Interviewer: The target is profilin from Tritrichomonas foetus: MSWVAYLAPIEQVSAGSAIISQQGAHCGHKGDWKANQAEEVNYANIFKNPSSYAGQSLTFGGKKFMVNRALDDMVMAQAGKEGVILQKSKTVIVCAHYVEGQVAGNVSARVDLVVRQLVDNGC

The starting nanobody, numbered sequentially along its chain: QVQLVESGGGSVQAGGSLRLSCVASGDTYGIAQIGWFRQAPGKEREGVAALHVLLDIPYYADSVKGRFTVSLDNAKNTVYLQMNSLKPEDTALYYCAAPKKAPKDWSDPEAYAYWGQGTQVTVSA

Backbone model:
């Protein structure tokens, strides 16, 4: 009954996943989650004005990913066949990292599923 | 497919303390709240306390505020109900329960889908 349990659907289709607070504090993760504290704070800051990040970049594990989609509640960034997906609820941000052989659309759908469940639970 | 098991009930004298445990097992995906309910003979089941286990927000019935405390041990998937300053009117069968999603009214038993078997608490004068 923890934040980490919510990541199970994403774990099945991703290389790593995490939940962070709207302030960038780490709540939990699964898999090979390589984002450091500064990177997670930046993910939270993106959602203060996500449209300004279209065509910009973010880093994950020190690697640069180019933002190719930025909506009010969701950001997708890519480096080749590798990607990062961020989606916020009312209180947290659900994050996923996928690699070659994983499908961005499947990961995005599982992130959305988890975010909707968190919203339904007051998060 | 969530299973809840209560333990820690027993007999104590008024003014005593007990700690109840609610261990959750099975598919705990999506469980964000644990509620504690009690039922005395001839009475309806009533809400005692609840905990939003993600946000760490407790709720208490007025009759137990200041005497009872809910807490979570994430490592053990266990929610505790610490009951202090027990009174004879606290005598009841105590249940833990979980809803499919966090309810609008934490104390409404109809909002809870998964129930334990109960643990008896008896407080003698």
């Amino acid at each position: 009954m923890s934040w980490v349990a919510y990541l199970a659907p994403i774990e099945q289709v991703s290389a790593g996943s995490a939940i962070i607070s709207q302030q960038g504090a780490h709540c939990g993760h699964k898999g090979d989650w390589k984002a450091n504290q500064a990177e997670e704070v930046n993910y939270a800051n993106i959602f203060k004005n996500p449209s300004s990040y279209a065509g910009q970049s973010l880093t994950f594990g020190g690697k640069k990913f180019m933002v190719n989609r930025a909506l009010d509640d969701m950001v997708m960034a890519q480096a080749g066949k590798e990607g990062v997906i961020l989606q916020k609820s009312k209180t947290v941000i659900v994050c996923a990292h996928y690699v070659e052989g994983q499908v961005a659309g499947n990961v995005s759908a599982r992130v959305d599923l988890v975010v909707r469940q968190l919203v339904d639970n007051g998060c | 497919q969530v299973q809840l098991v209560e333990s820690g009930g027993g007999s104590v004298q008024a003014g005593g303390s007990l700690r109840l445990s609610c261990v959750a097992s099975g598919d705990t995906y999506g469980i964000a709240q644990i509620g504690w309910f009690r039922q005395a003979p001839g009475k309806e089941r009533e809400g005692v306390a609840a905990l939003h286990v993600l946000l760490d927000i407790p709720y208490y019935a007025d009759s137990v505020k200041g005497r009872f405390t809910v807490s979570l041990d994430n490592a053990k998937n266990t929610v505790y109900l610490q009951m202090n300053s027990l009174k004879p009117e606290d005598t009841a069968l105590y249940y833990c329960a979980a809803p499919k999603k966090a309810p609008k009214d934490w104390s409404d038993p109809e909002a809870y889908a998964y129930w334990g078997q109960g643990t008896q608490v008896t407080v003698s004068a």

Designer: Every structure and binding effect here, however plausible, is computed rather than measured.

Interviewer: Can you tell me how binding shifts, if at all, with G30I in the binder's CDR1?

Designer: It is predicted to shift downward. The backbone of Gly30 hydrogen-bonds to the target's Tyr6 and Asn121, whereas with isoleucine the complex can't be modelled reliably. A side chain that branches so near the backbone may suit this loop poorly. We keep the starting design as the template, the best so far.

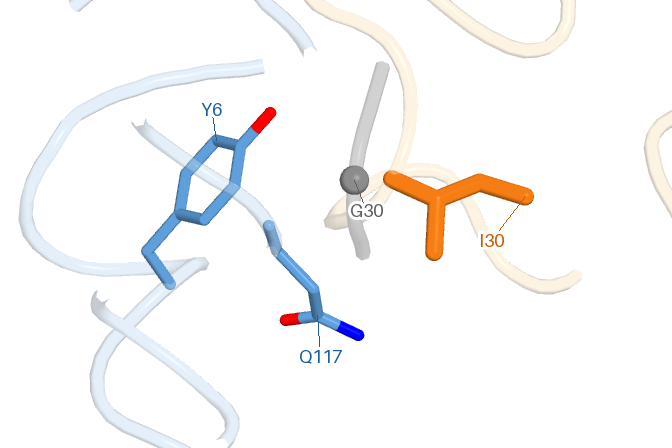
G30I near target Tyr6 and Gln117, with the old side chain in gray, the new one in orange and target residues in blue. In every panel, a dashed line is a polar contact in that particular model; a bond that most other predictions lack is treated as absent in the text.

Interviewer: How would binding shift if CDR3 took on A102K?

Designer: It would probably strengthen. Lysine keeps alanine's contact and backbone hydrogen bond with target Asn121, and adds a backbone-to-backbone bond with Asp120. The binder's Lys101 now meets Asp120 too, though its Val53 loses touch with target Met1. The gain seems to come from a better-seated loop, since no salt bridge appears. This becomes the template.

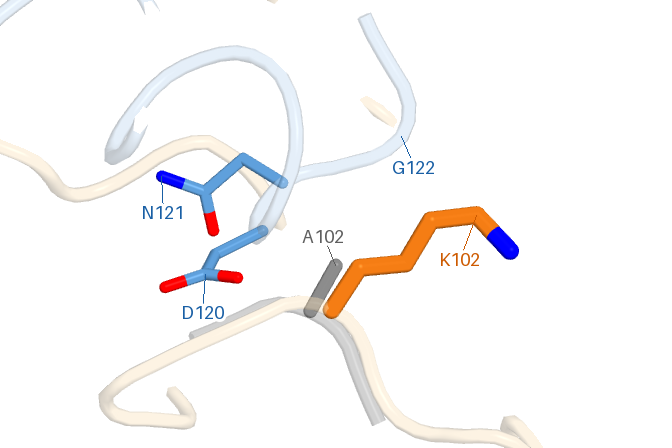
A102K beside target Asp120, Asn121 and Gly122.

Interviewer: Is binding preserved, improved or reduced following A32L in CDR1?

Designer: Greatly reduced, by prediction. Ala32 rests against target Asn121, and the leucine design finds no dependable docking position. I infer that there is too little room for the larger side chain. Alanine stays.

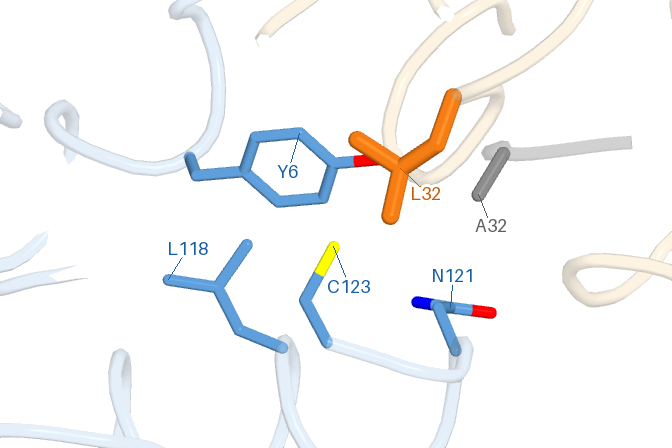
A32L with target Tyr6, Leu118, Asn121 and Cys123.

Interviewer: Which way does binding move with I31D, next door?

Designer: Sharply downward in the prediction. Ile31 lies against the target's Met1, a nonpolar pairing. With aspartate the binder's placement is uncertain, plausibly because a charge sheds its water at a high cost beside methionine. Isoleucine stays.

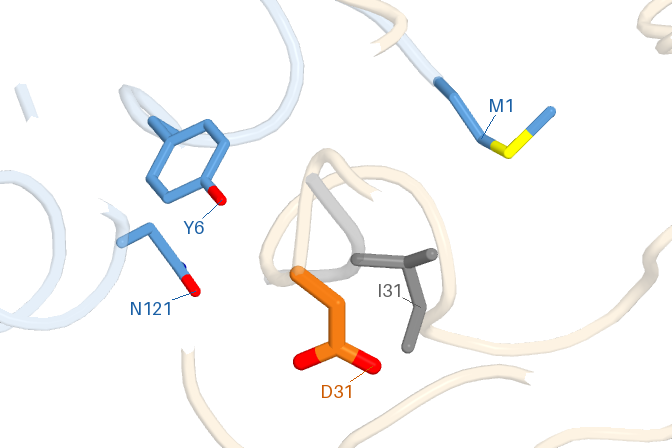
I31D, laid onto the earlier design's pose, with target Met1, Tyr6 and Asn121.

Interviewer: What would happen if the binder took on K102R?

Designer: Binding would likely weaken. Arginine keeps the interactions with target Asn121 but lacks the backbone bond to Asp120. Elsewhere, the binder's Tyr29 leaves target Ala5, and its Leu55 leaves Trp3. Positive charge alone apparently isn't what this position needs, so the template keeps lysine.

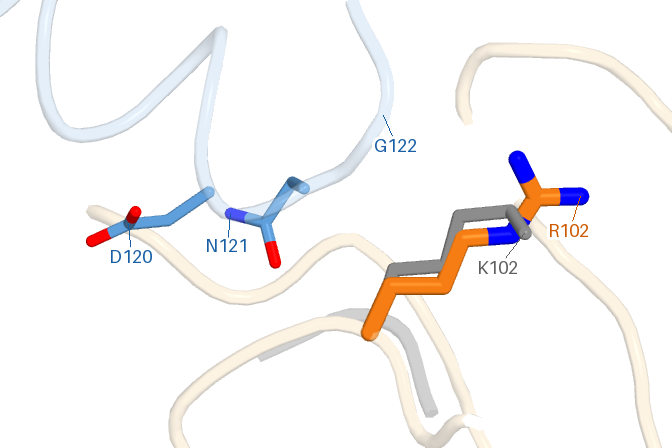
K102R beside target Asp120, Asn121 and Gly122.

Interviewer: Does L55D in CDR2 preserve, improve or reduce binding?

Designer: It greatly reduces predicted binding. Leu55 sits against the target's Trp3 and Cys123, and the aspartate design has no trustworthy binding arrangement. Those largely nonpolar neighbors probably offer little to a carboxylate. Leucine stays.

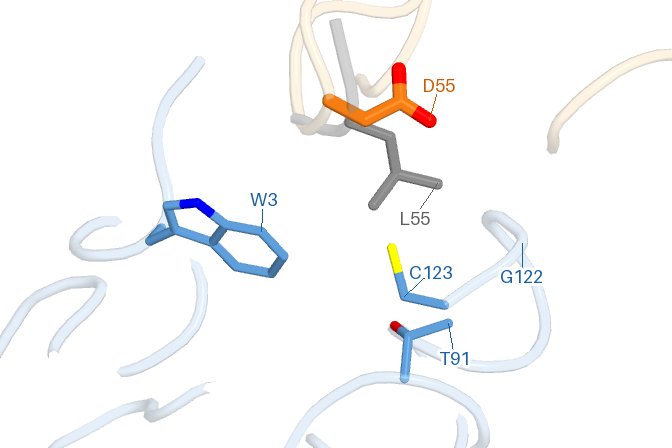
L55D with target Trp3, Thr91, Gly122 and Cys123.

Interviewer: How does binding shift, if at all, with Y29W+D108R?

Designer: Strongly upward, as modelled. In CDR1, Tyr29 touches the target's Ala5, Tyr6, Pro9 and Gln117, and hydrogen-bonds to Gln117. Tryptophan gives up that bond and Ala5, but bonds to the backbone of Tyr6 and extends to Leu113 and Val114. The backbones of binder Gly30 and Lys100 also gain bonds to Gln117, and framework Asn77 settles against target Met1.

Position 108, in CDR3, makes no lasting target contact with either side chain. That points toward tryptophan, but this design can't separate the swaps. Both enter the template.

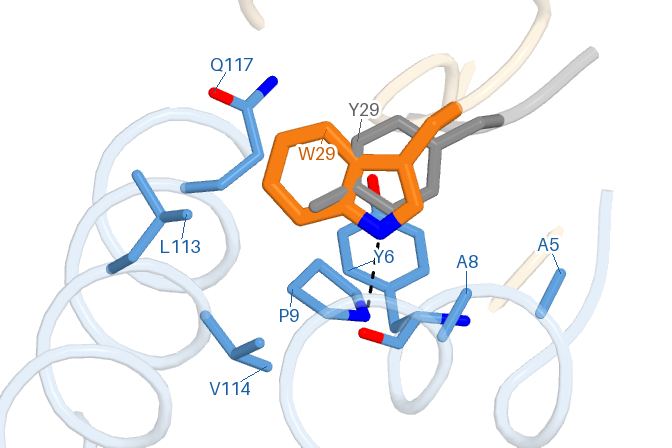
Y29W against target Ala5, Tyr6, Ala8, Pro9, Leu113, Val114 and Gln117.

Interviewer: How would binding respond to W29Y, with Arg108 left in place?

Designer: It would likely weaken a great deal. Tyrosine touches target Ala5 and Tyr6 and bonds to Gln117, but misses Pro9, Leu113 and Val114. The contacts just gained by binder Gly30, Lys100 and Asn77 disappear as well. This isolates Trp29 as important, probably because its broad ring spans nonpolar surface on neighboring target helices. Tryptophan stays.

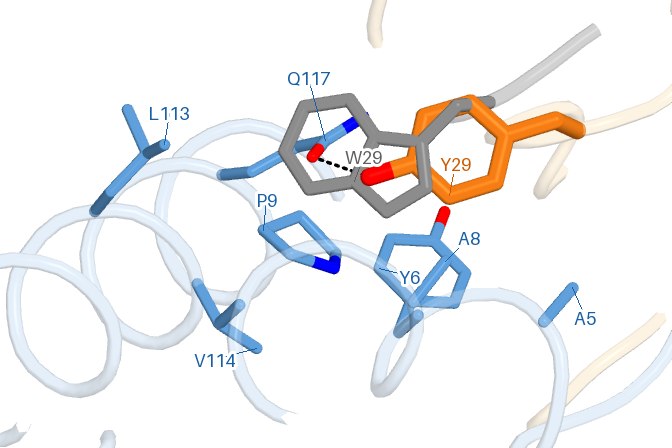
W29Y against target Ala5, Tyr6, Ala8, Pro9, Leu113, Val114 and Gln117.

Interviewer: Is binding preserved, improved or reduced after K101Q in CDR3?

Designer: Roughly preserved, the prediction says. Glutamine lies against target Asp120 as lysine does, and the backbone of binder Ile31 picks up a bond to target Tyr6 without evident benefit. The positive charge seems dispensable, but with no clear gain the template is unchanged.

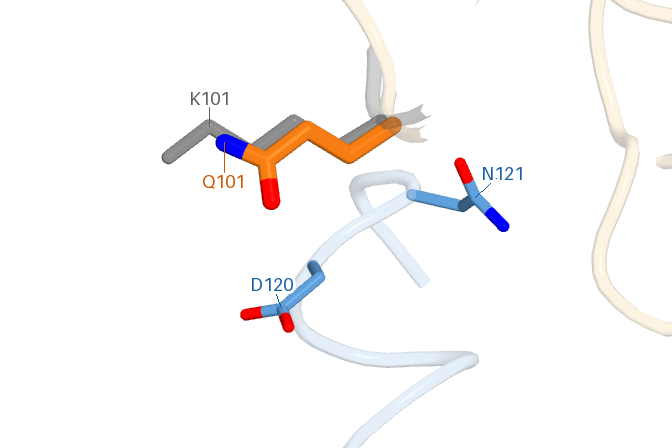
K101Q beside target Asp120 and Asn121.

Interviewer: Can you tell me where W29S takes binding?

Designer: Far downward, by computation. Serine reaches only target Ala5, abandoning the surface that tryptophan covers. Binder Gly30 also loses its bond to Gln117, while binder Leu54 and Asn77 lose their nonpolar contacts with Cys123 and Met1, respectively. The large ring appears to steady the wider interface, and we keep it.

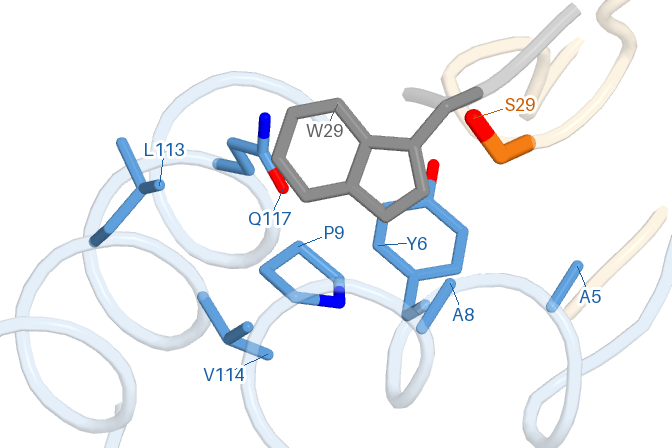
W29S against target Ala5, Tyr6, Ala8, Pro9, Leu113, Val114 and Gln117.

Interviewer: How would binding shift if the binder took on G30W?

Designer: It would probably strengthen. Gly30 bonds through its backbone to target Tyr6, Gln117 and Asn121. Tryptophan keeps only the Tyr6 bond, but lays its side chain against Gln117. The binder's Trp29, meanwhile, loses its own bond to Tyr6 and its contact with Val114.

The added surface presumably outweighs those losses. A flat ring may fit where branched isoleucine doesn't, although that swap had Tyr29 as its neighbor. Trp30 joins the template.

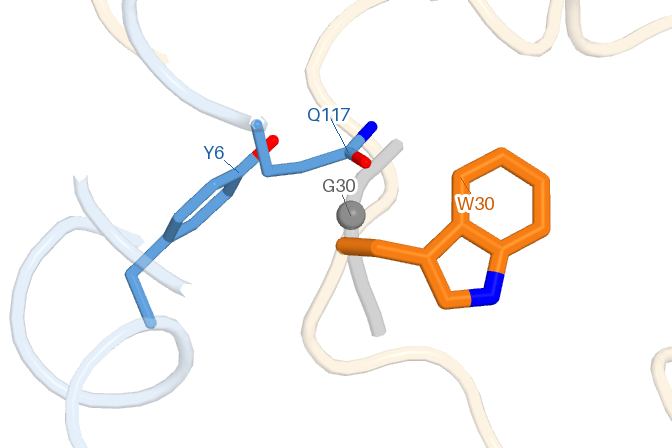
G30W near target Tyr6 and Gln117.

Interviewer: Does W29Y+W30L leave binding preserved, improved or reduced?

Designer: Greatly reduced, in the prediction. Tyr29 touches target Ala5, Tyr6, Pro9 and Gln117 and bonds to Tyr6 through its backbone, but misses Ala8 and Leu113, which Trp29 reaches. Leu30 only grazes Tyr6, Gln117 and Asn121. Binder Lys100 loses its bond to Gln117, and binder Asn77 is less snug against Met1. Since W29Y is costly by itself, leucine's share is unclear. Both tryptophans stay.

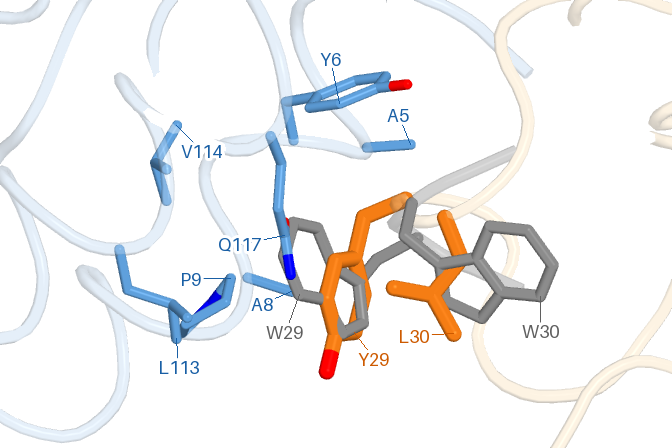
W29Y+W30L with target Ala5, Tyr6, Ala8, Pro9, Leu113, Val114 and Gln117.

Interviewer: How does binding shift, if at all, with K101T?

Designer: It hardly shifts in the model. Threonine maintains the contact with target Asp120 despite being short and uncharged. Together with the glutamine result, that suggests a position tolerant of different polar side chains. The template retains lysine.

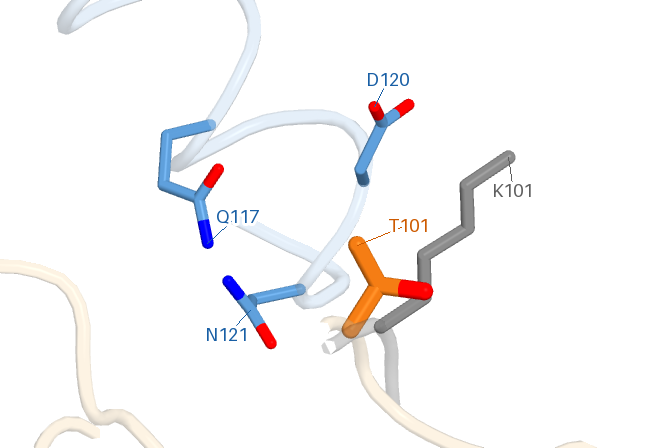
K101T with target Gln117, Asp120 and Asn121.

Interviewer: What would L54I+K101L do to binding?

Designer: It would likely weaken it considerably. In CDR2, Ile54 meets the same target residues as leucine: Ser2, Trp3, Tyr6 and Cys123. Leu101 still touches target Asp120, and binder Leu55 regains Trp3. However, binder Lys102 loses its backbone bond to Asp120.

Such modest changes don't fully explain so large a drop. Isoleucine's branching could fit poorly, or leucine could be unsuited to an acidic neighbor, but neither swap is tested alone. Neither is kept.

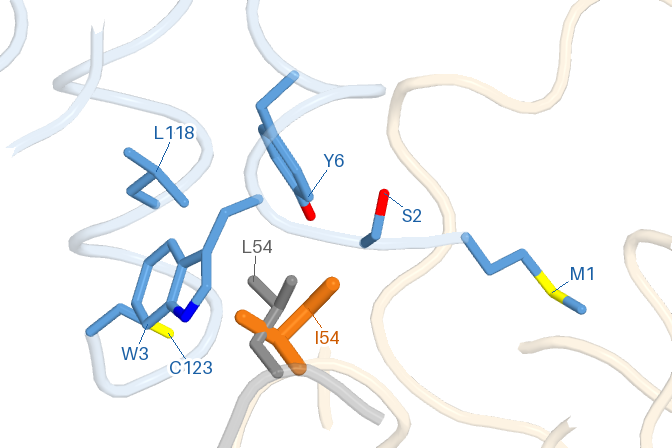
L54I with target Met1, Ser2, Trp3, Tyr6, Leu118 and Cys123.

Interviewer: Is binding preserved, improved or reduced following L55H?

Designer: Reduced, according to the prediction. In this template, Leu55 touches only target Cys123. Histidine reaches Trp3 as well, but binder Leu54 loses Cys123. As with aspartate, a more polar side chain seems a poorer match for this spot, even with an extra contact. Leucine stays.

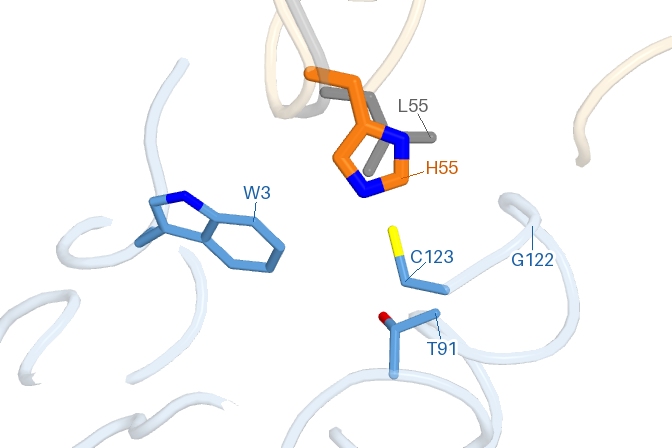
L55H with target Trp3, Thr91, Gly122 and Cys123.

Interviewer: Which design comes out best overall?

Designer: The one carrying Y29W+G30W+A102K+D108R. It is predicted to bind far better than the start, and its interface is modelled with confidence.

Its sequence is: QVQLVESGGGSVQAGGSLRLSCVASGDTWWIAQIGWFRQAPGKEREGVAALHVLLDIPYYADSVKGRFTVSLDNAKNTVYLQMNSLKPEDTALYYCAAPKKKPKDWSRPEAYAYWGQGTQVTVSA

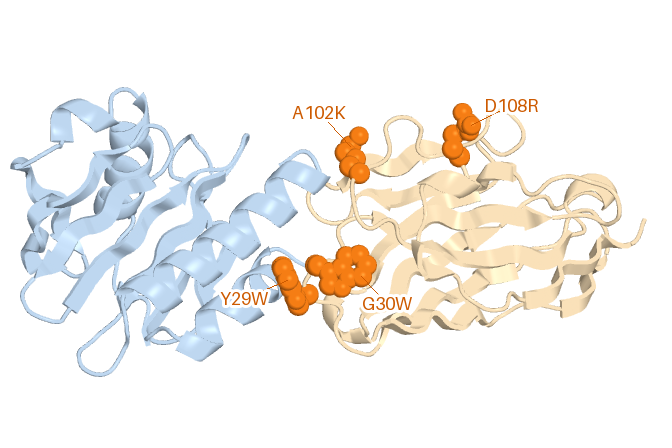
The whole final complex, with the target in pale blue, the binder in pale orange and the side chains that differ from the start as orange spheres.

Interviewer: What does this target want from a binder?

Designer: The predictions favor broad aromatic coverage where its first and last helices meet. Above all, that means tryptophan at binder position 29, across target Tyr6, Ala8, Pro9, Leu113 and Gln117, with another at 30 against Gln117. They favor nonpolar side chains near the target's chain ends: Ile31 beside Met1, and the leucines at 54 and 55 around Trp3 and Cys123.

Along target Gln117, Asp120 and Asn121, they favor backbone hydrogen bonds from CDR3, with lysine preferred at 102 over alanine or arginine. Position 101 accepts lysine, glutamine or threonine, and Arg108 has no demonstrated role. They argue against tyrosine or serine at 29, isoleucine at 30, enlarging Ala32, aspartate at 31 or 55, histidine at 55, and combining Ile54 with Leu101.